Mutations in a minibinder against a Thermoplasma winged helix-turn-helix protein

The target was the MLPTv-like winged helix-turn-helix domain-containing protein from Thermoplasma, possibly just one domain of it.

Target sequence: MIKGKLENNYDMTDDEVKLLMFIKNHGGKVPLYRIKNESGVKDPEAVLKNLFDYGFAADDKERLGEKIILTNEGEFVGQAIRTREEKERIEKLKKEKKEKIKNRSSAQTQ

Starting minibinder: SIMDGLSPEERERVEKGLKWLRFARNQGVSLEEGKKLLKQKLKFSPKEIKRVVAAFREEMEAEQ

Backbone model:
Amino acid sequence: MIKGKLENNYDMTDDEVKLLMFIKNHGGKVPLYRIKNESGVKDPEAVLKNLFDYGFAADDKERLGEKIILTNEGEFVGQAIRTREEKERIEKLKKEKKEKIKNRSSAQTQ
Amino acid sequence: SIMDGLSPEERERVEKGLKWLRFARNQGVSLEEGKKLLKQKLKFSPKEIKRVVAAFREEMEAEQ
Repeated sequence: MIKGKLENNYDMTDDEVKLLMFIKNHGGKVPLYRIKNESGVKDPEAVLKNLFDYGFAADDKERLGEKIILTNEGEFVGQAIRTREEKERIEKLKKEKKEKIKNRSSAQTQ
Repeated sequence: SIMDGLSPEERERVEKGLKWLRFARNQGVSLEEGKKLLKQKLKFSPKEIKRVVAAFREEMEAEQ
């Protein structure tokens, strides 16, 4: 059970989010060597340990510790973050499109 | 309170769901999407989700 994470309602660091989303973007299961070599996180072992401590990631028990999985809780967190990021991306595109239309209208009033 | 009349196990599930809905809210996720995530990722039943949502709304109303 992961009591501390639920009670604290804490925010993850940027690197923790980055690593969690790296695993999620690889289908929720990824070899450890990819985390170390490809995640882009400065200290991937320390960040991964934190994800273990929060209960968002774990060793894949079906293999000899060579793959890291997101737990059900990690999947919940990852999907919530993805939903927020997609919402923000869509709103940014809407703003950029409105600004383009406004600028073209100002330049070509006839 | 919707907690009245629940077994200890049922109360624990509702408290767990509340903590997760608070997290989702802090991420800007709508209540409807939070309910979907409880079902899909944490395997909450429809009955459990109904209880969690009721308790969550009571909590939000009490904060006003």

All structures, and all verdicts on whether binding rose, fell or held, were computed rather than measured.

The first mutant was L42→R, in the binder's second helix, where leucine packed against the target's N72, E73 and F76. The prediction placed it far below the baseline, the starting design, and no reliable bound arrangement emerged. Even with the acidic E73 nearby, a long, charged side chain was probably a poor substitute for a hydrophobic one against the F76 ring.

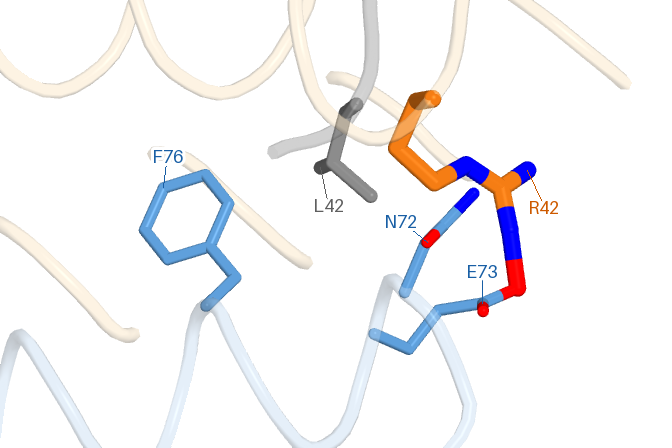
L42→R beside target N72, E73 and F76, with the old side chain gray, the new one orange and target residues blue. Dashes in these pictures mark polar contacts in a single prediction; the text goes by what most predictions agree on, which may be fewer bonds.

E12→S changed a residue in the binder's first helix that had no lasting contact with the target. The predicted hold was neither firmer nor looser. Serine made no steady contact either, and although the backbone hydrogen bond from binder G28 to target K87 disappeared, the baseline stayed as it was.

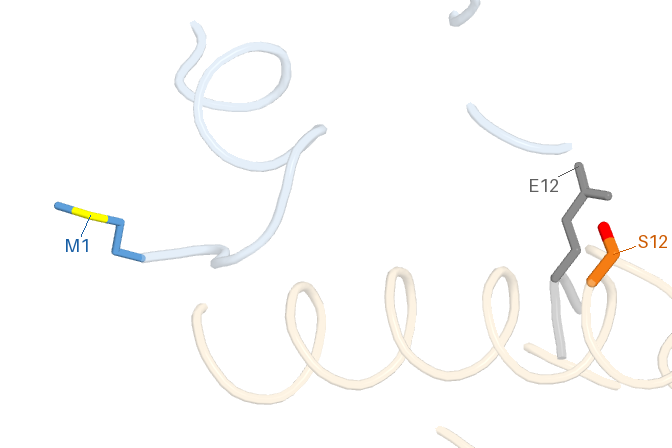
E12→S, shown with target M1.

K41→F replaced a second-helix lysine that packed against target E75 and F76, formed a salt bridge with E75 and sat near the like charge of target K24. The mutant was predicted to bind better and became the baseline. Phenylalanine lay against E75, F76 and Q79. Broader packing and relief from charge repulsion apparently outweighed the lost salt bridge.

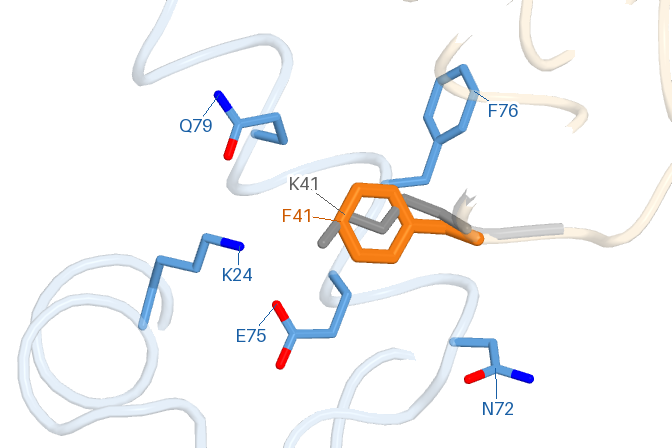
K41→F among target K24, N72, E75, F76 and Q79.

L38→E put an acid in place of another second-helix leucine touching target F76. It came out level with the baseline in the prediction and was not kept. Glutamate still packed against F76, perhaps using its methylene groups while its charge stayed in solvent.

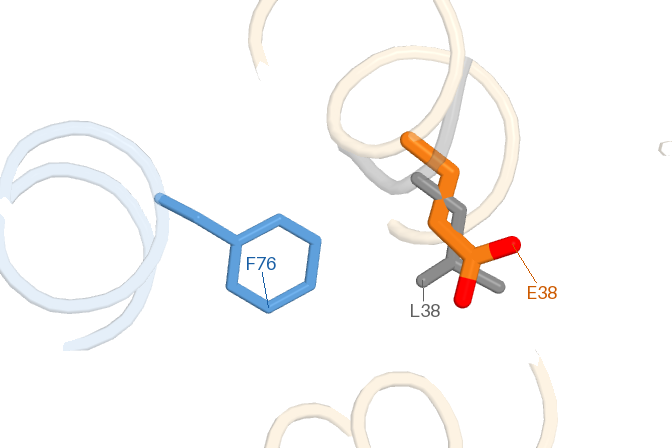
L38→E next to target F76.

A24→R enlarged a first-helix alanine that rested against target F76. The modelled hold was far looser than the baseline's, and the binder could not be placed with confidence. Alanine's methyl group probably occupied a tight space with no room for arginine's bulk or charge.

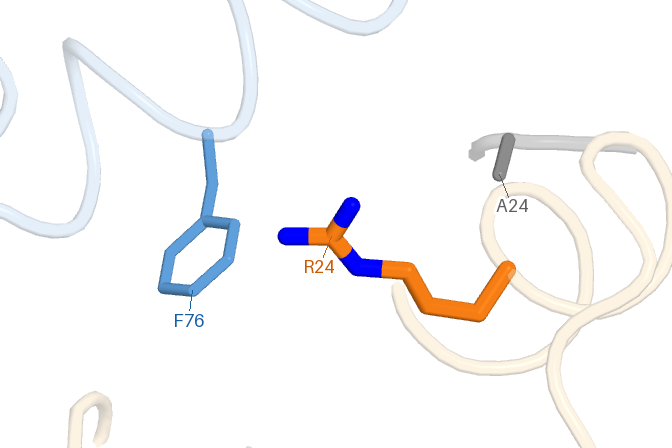
A24→R next to target F76.

N26→L altered a first-helix asparagine that had hydrogen-bonded to target N9 in the starting design but only grazed target G4 in the baseline. Predicted binding was about the same, and asparagine stayed. Leucine found no stable partner, suggesting that this position lay at the fringe of the interface.

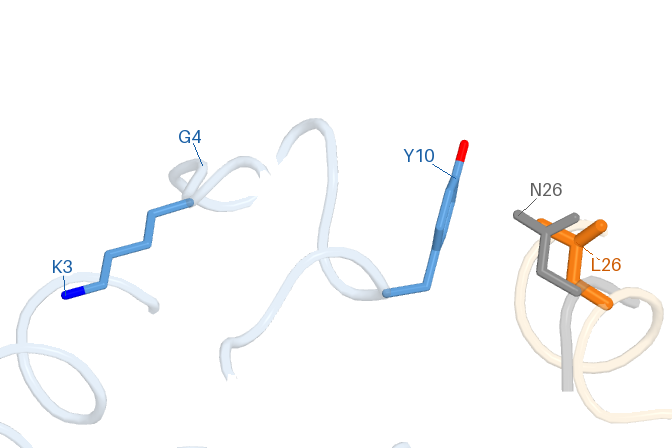
N26→L with target K3, G4 and Y10.

G28→E added a side chain in the loop after the binder's first helix, where the glycine backbone hydrogen-bonded to target K87. The calculation put this mutant below the baseline. Glutamate merely brushed target R84 and K87, forming no salt bridge, and binder A24 lost its contact with F76. The turn may have needed backbone angles that glycine adopts more easily.

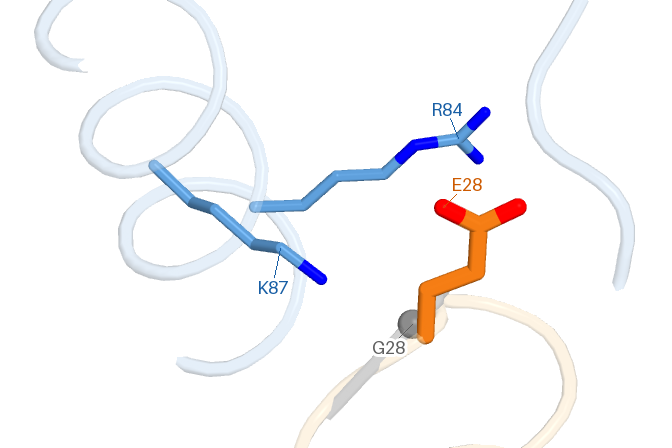
G28→E near target R84 and K87.

F23→L trimmed a first-helix ring that packed against target V77 and A80. The predicted grip was looser, so phenylalanine remained. Leucine touched target F76 instead, and that contact evidently did not make up for those it gave away.

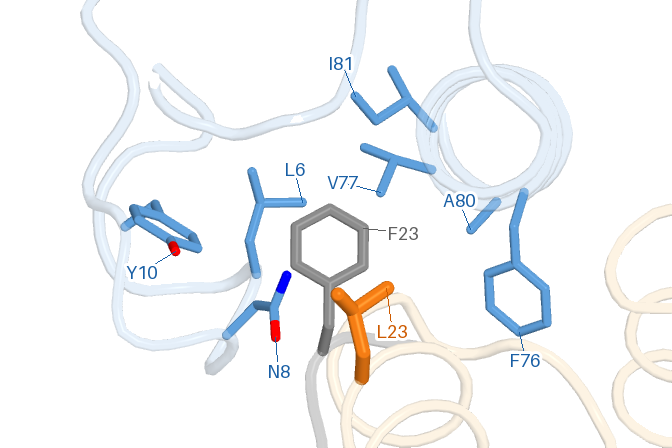
F23→L with nearby target residues, including F76, V77 and A80.

Q27→I replaced a first-helix glutamine that lay against target A80 and R84 and hydrogen-bonded to R84. It was expected to bind better and was carried forward alongside F41. Isoleucine packed against A80 and I81, while binder E33 gained a hydrogen bond to target T83 and binder A24 lost touch with F76. A branched hydrophobic side chain probably suited this nonpolar stretch of target helix better than an amide did.

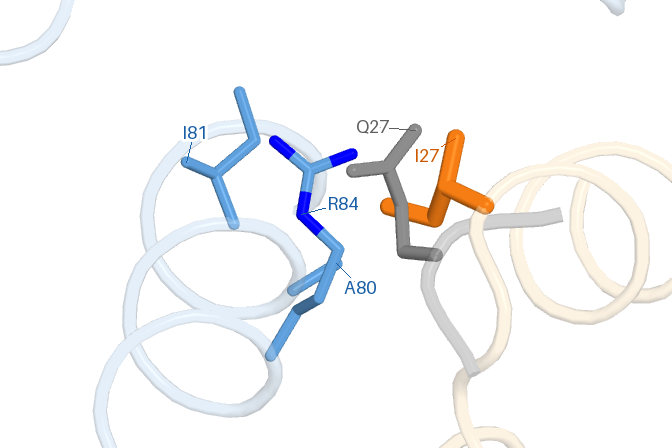
Q27→I against target A80, I81 and R84.

L37→K introduced a charge in the second helix, where leucine contacted target F76, Q79 and A80. The prediction ranked it far beneath the baseline and yielded no trustworthy complex. Lysine would presumably have had to bury its charge on a largely nonpolar surface, with no acid among those neighbors to compensate.

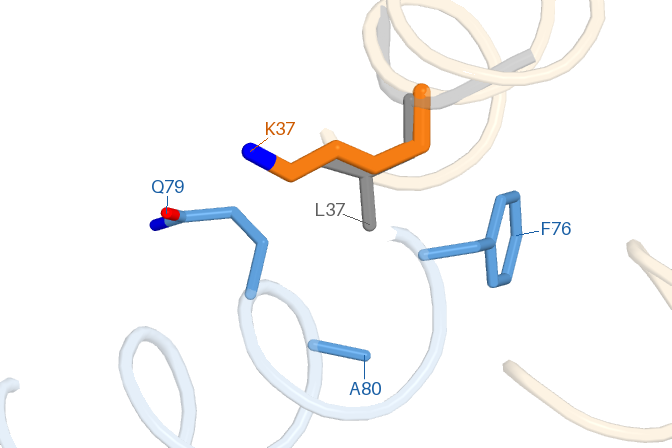
L37→K laid onto the earlier design's pose, with target F76, Q79 and A80.

F23→I returned to the first-helix phenylalanine, which in this baseline touched target N8 and V77. The computed hold was firmer, and the mutant became the baseline. Isoleucine packed against target Y10. Elsewhere, binder A24 regained F76, I27 reached V77 and V29 reached T83, while binder K16 lost its salt bridge to E73 and K19 its contact with N8.

Isoleucine's shape may have let the neighboring residues settle closer to the target helix. Smaller size alone was an unlikely explanation, since leucine had fared worse here. Leucine was tested before I27 was present, however, so shape and background could not be separated.

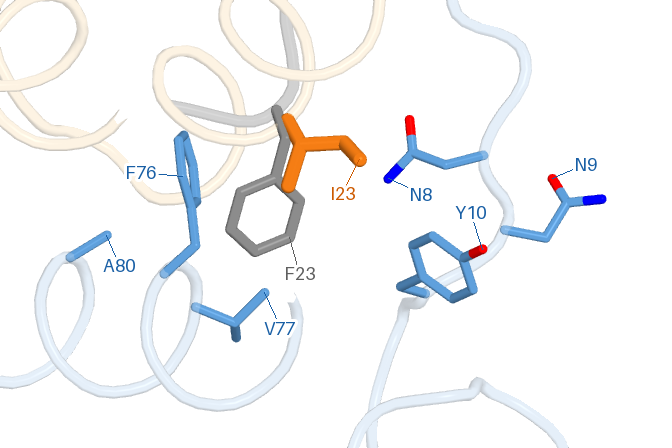
F23→I with nearby target residues, including N8, Y10 and V77.

A24→H put a ring at the first-helix alanine, once again in contact with target F76. Binding was predicted to be far worse, with no dependable placement of the binder. Histidine and arginine differ in shape and usual charge but are both much larger than alanine, which pointed to crowding as the shared problem.

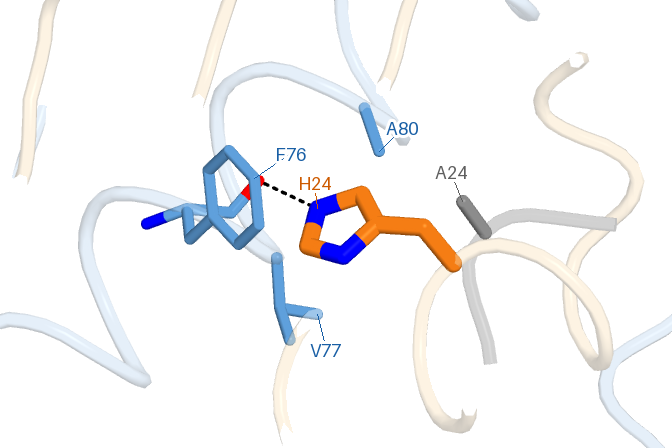
A24→H facing target F76, V77 and A80.

K19→R exchanged one basic residue for another in the first helix, where lysine only lightly touched target Y10. The modelled result matched the baseline, and the mutation was not adopted. Arginine packed against target E7, but this contact with a loop seemed to add little.

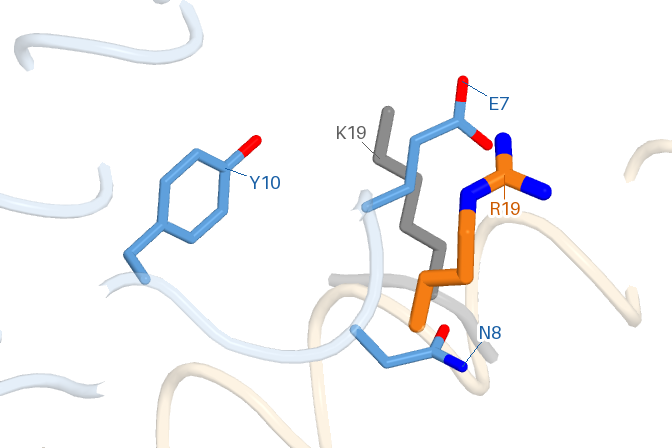
K19→R near target E7, N8 and Y10.

W20→M removed a large first-helix ring that packed against target E73 and F76. The predicted hold was about as firm as before, and tryptophan was retained. Methionine touched the same residues, while binder K16 recovered its salt bridge to E73 and binder I27 lost V77. A flexible hydrophobic chain could apparently cover this spot about as well as the ring.

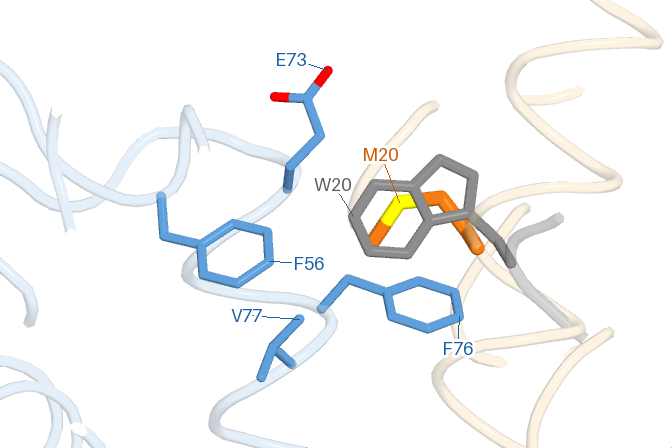
W20→M with target F56, E73, F76 and V77.

L37→G stripped away the second-helix side chain that lay across target F76, Q79 and A80. The mutant was expected to bind far worse, and its position on the target was uncertain. Glycine would leave a gap and could also destabilize the binder's helix. Together with the lysine result, this suggested a need for hydrophobic bulk here.

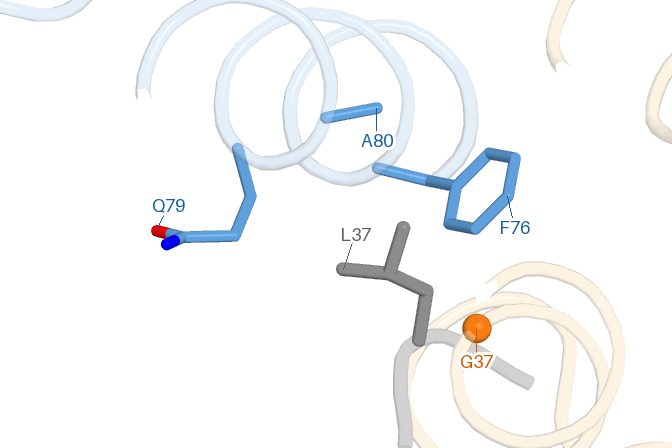
L37→G opposite target F76, Q79 and A80.

I27→Q restored the original first-helix residue. Isoleucine had by then been packing against target V77, A80 and I81, with a backbone hydrogen bond to R84. The prediction fell far below the baseline, so isoleucine stayed.

Glutamine kept A80 and hydrogen-bonded to R84 but did not reach V77 or I81. Binder V29 lost R84 and E33 lost both its packing and its hydrogen bond with T83, although K16 regained its salt bridge to E73. The reversal supported the inference that hydrophobic packing at position 27 was worth more than glutamine's polar contact.

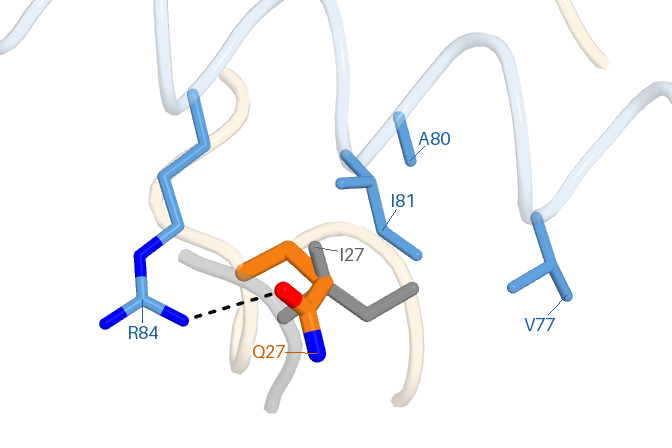
I27→Q against target V77, A80, I81 and R84.

A62→L enlarged a third-helix residue with no regular target contact. The computed hold was essentially unchanged, and the mutation was left out. Leucine likewise made no lasting contact, consistent with a position outside the interface.

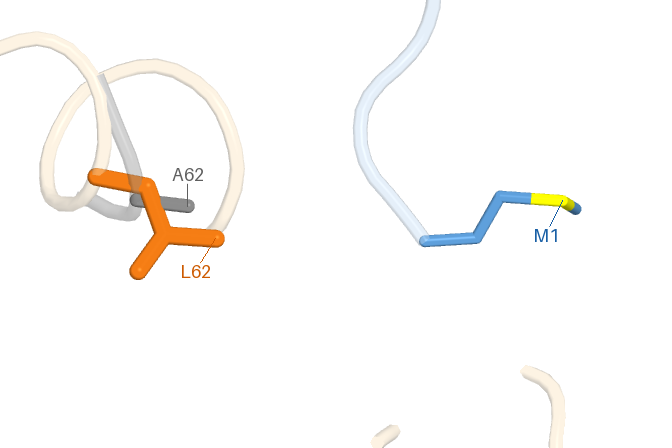
A62→L, shown with target M1.

The best design overall carried K41→F, Q27→I and F23→I. It was predicted to bind far better than the starting design, with a confidently modelled interface.

Final minibinder: SIMDGLSPEERERVEKGLKWLRIARNIGVSLEEGKKLLKQFLKFSPKEIKRVVAAFREEMEAEQ

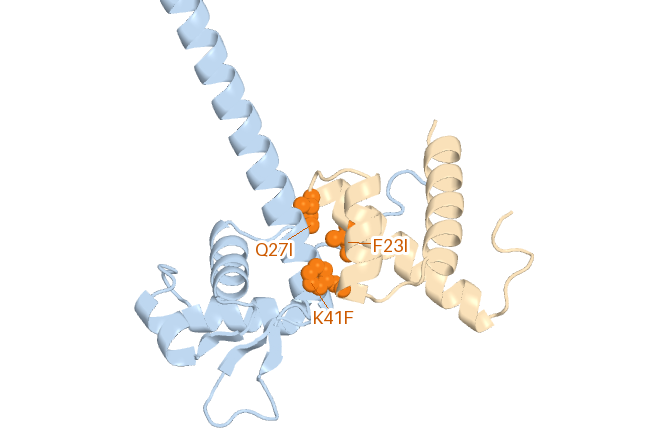
The whole final complex, with the target pale blue, the binder pale orange and side chains that differ from the start as orange spheres.

The predictions favored a closely fitted hydrophobic face along the target helix from N72 to R84, centered on F76, which binder W20, A24, L37, L38, F41 and L42 all touched. They favored leucine at 37 and 42, a side chain as small as alanine at 24, and phenylalanine over lysine at 41. Isoleucine was preferred at 27, against target V77, A80 and I81, and alongside it at 23, against target Y10. Binder V29 and E33 extended the interface around target T83, though neither was mutated.

Methionine at binder position 20 and glutamate at 38 were tolerated, and the substitutions at 12, 19, 26 and 62 made little predicted difference. The changes to avoid were bulk at 24, a positive charge at 37 or 42, loss of the side chain at 37, glutamine at 27 and glutamate in place of the loop glycine at 28. Leucine was also disfavored at 23 in the one background tested. Across these mutants, well-fitted nonpolar packing appeared to count for more than any individual salt bridge or hydrogen bond.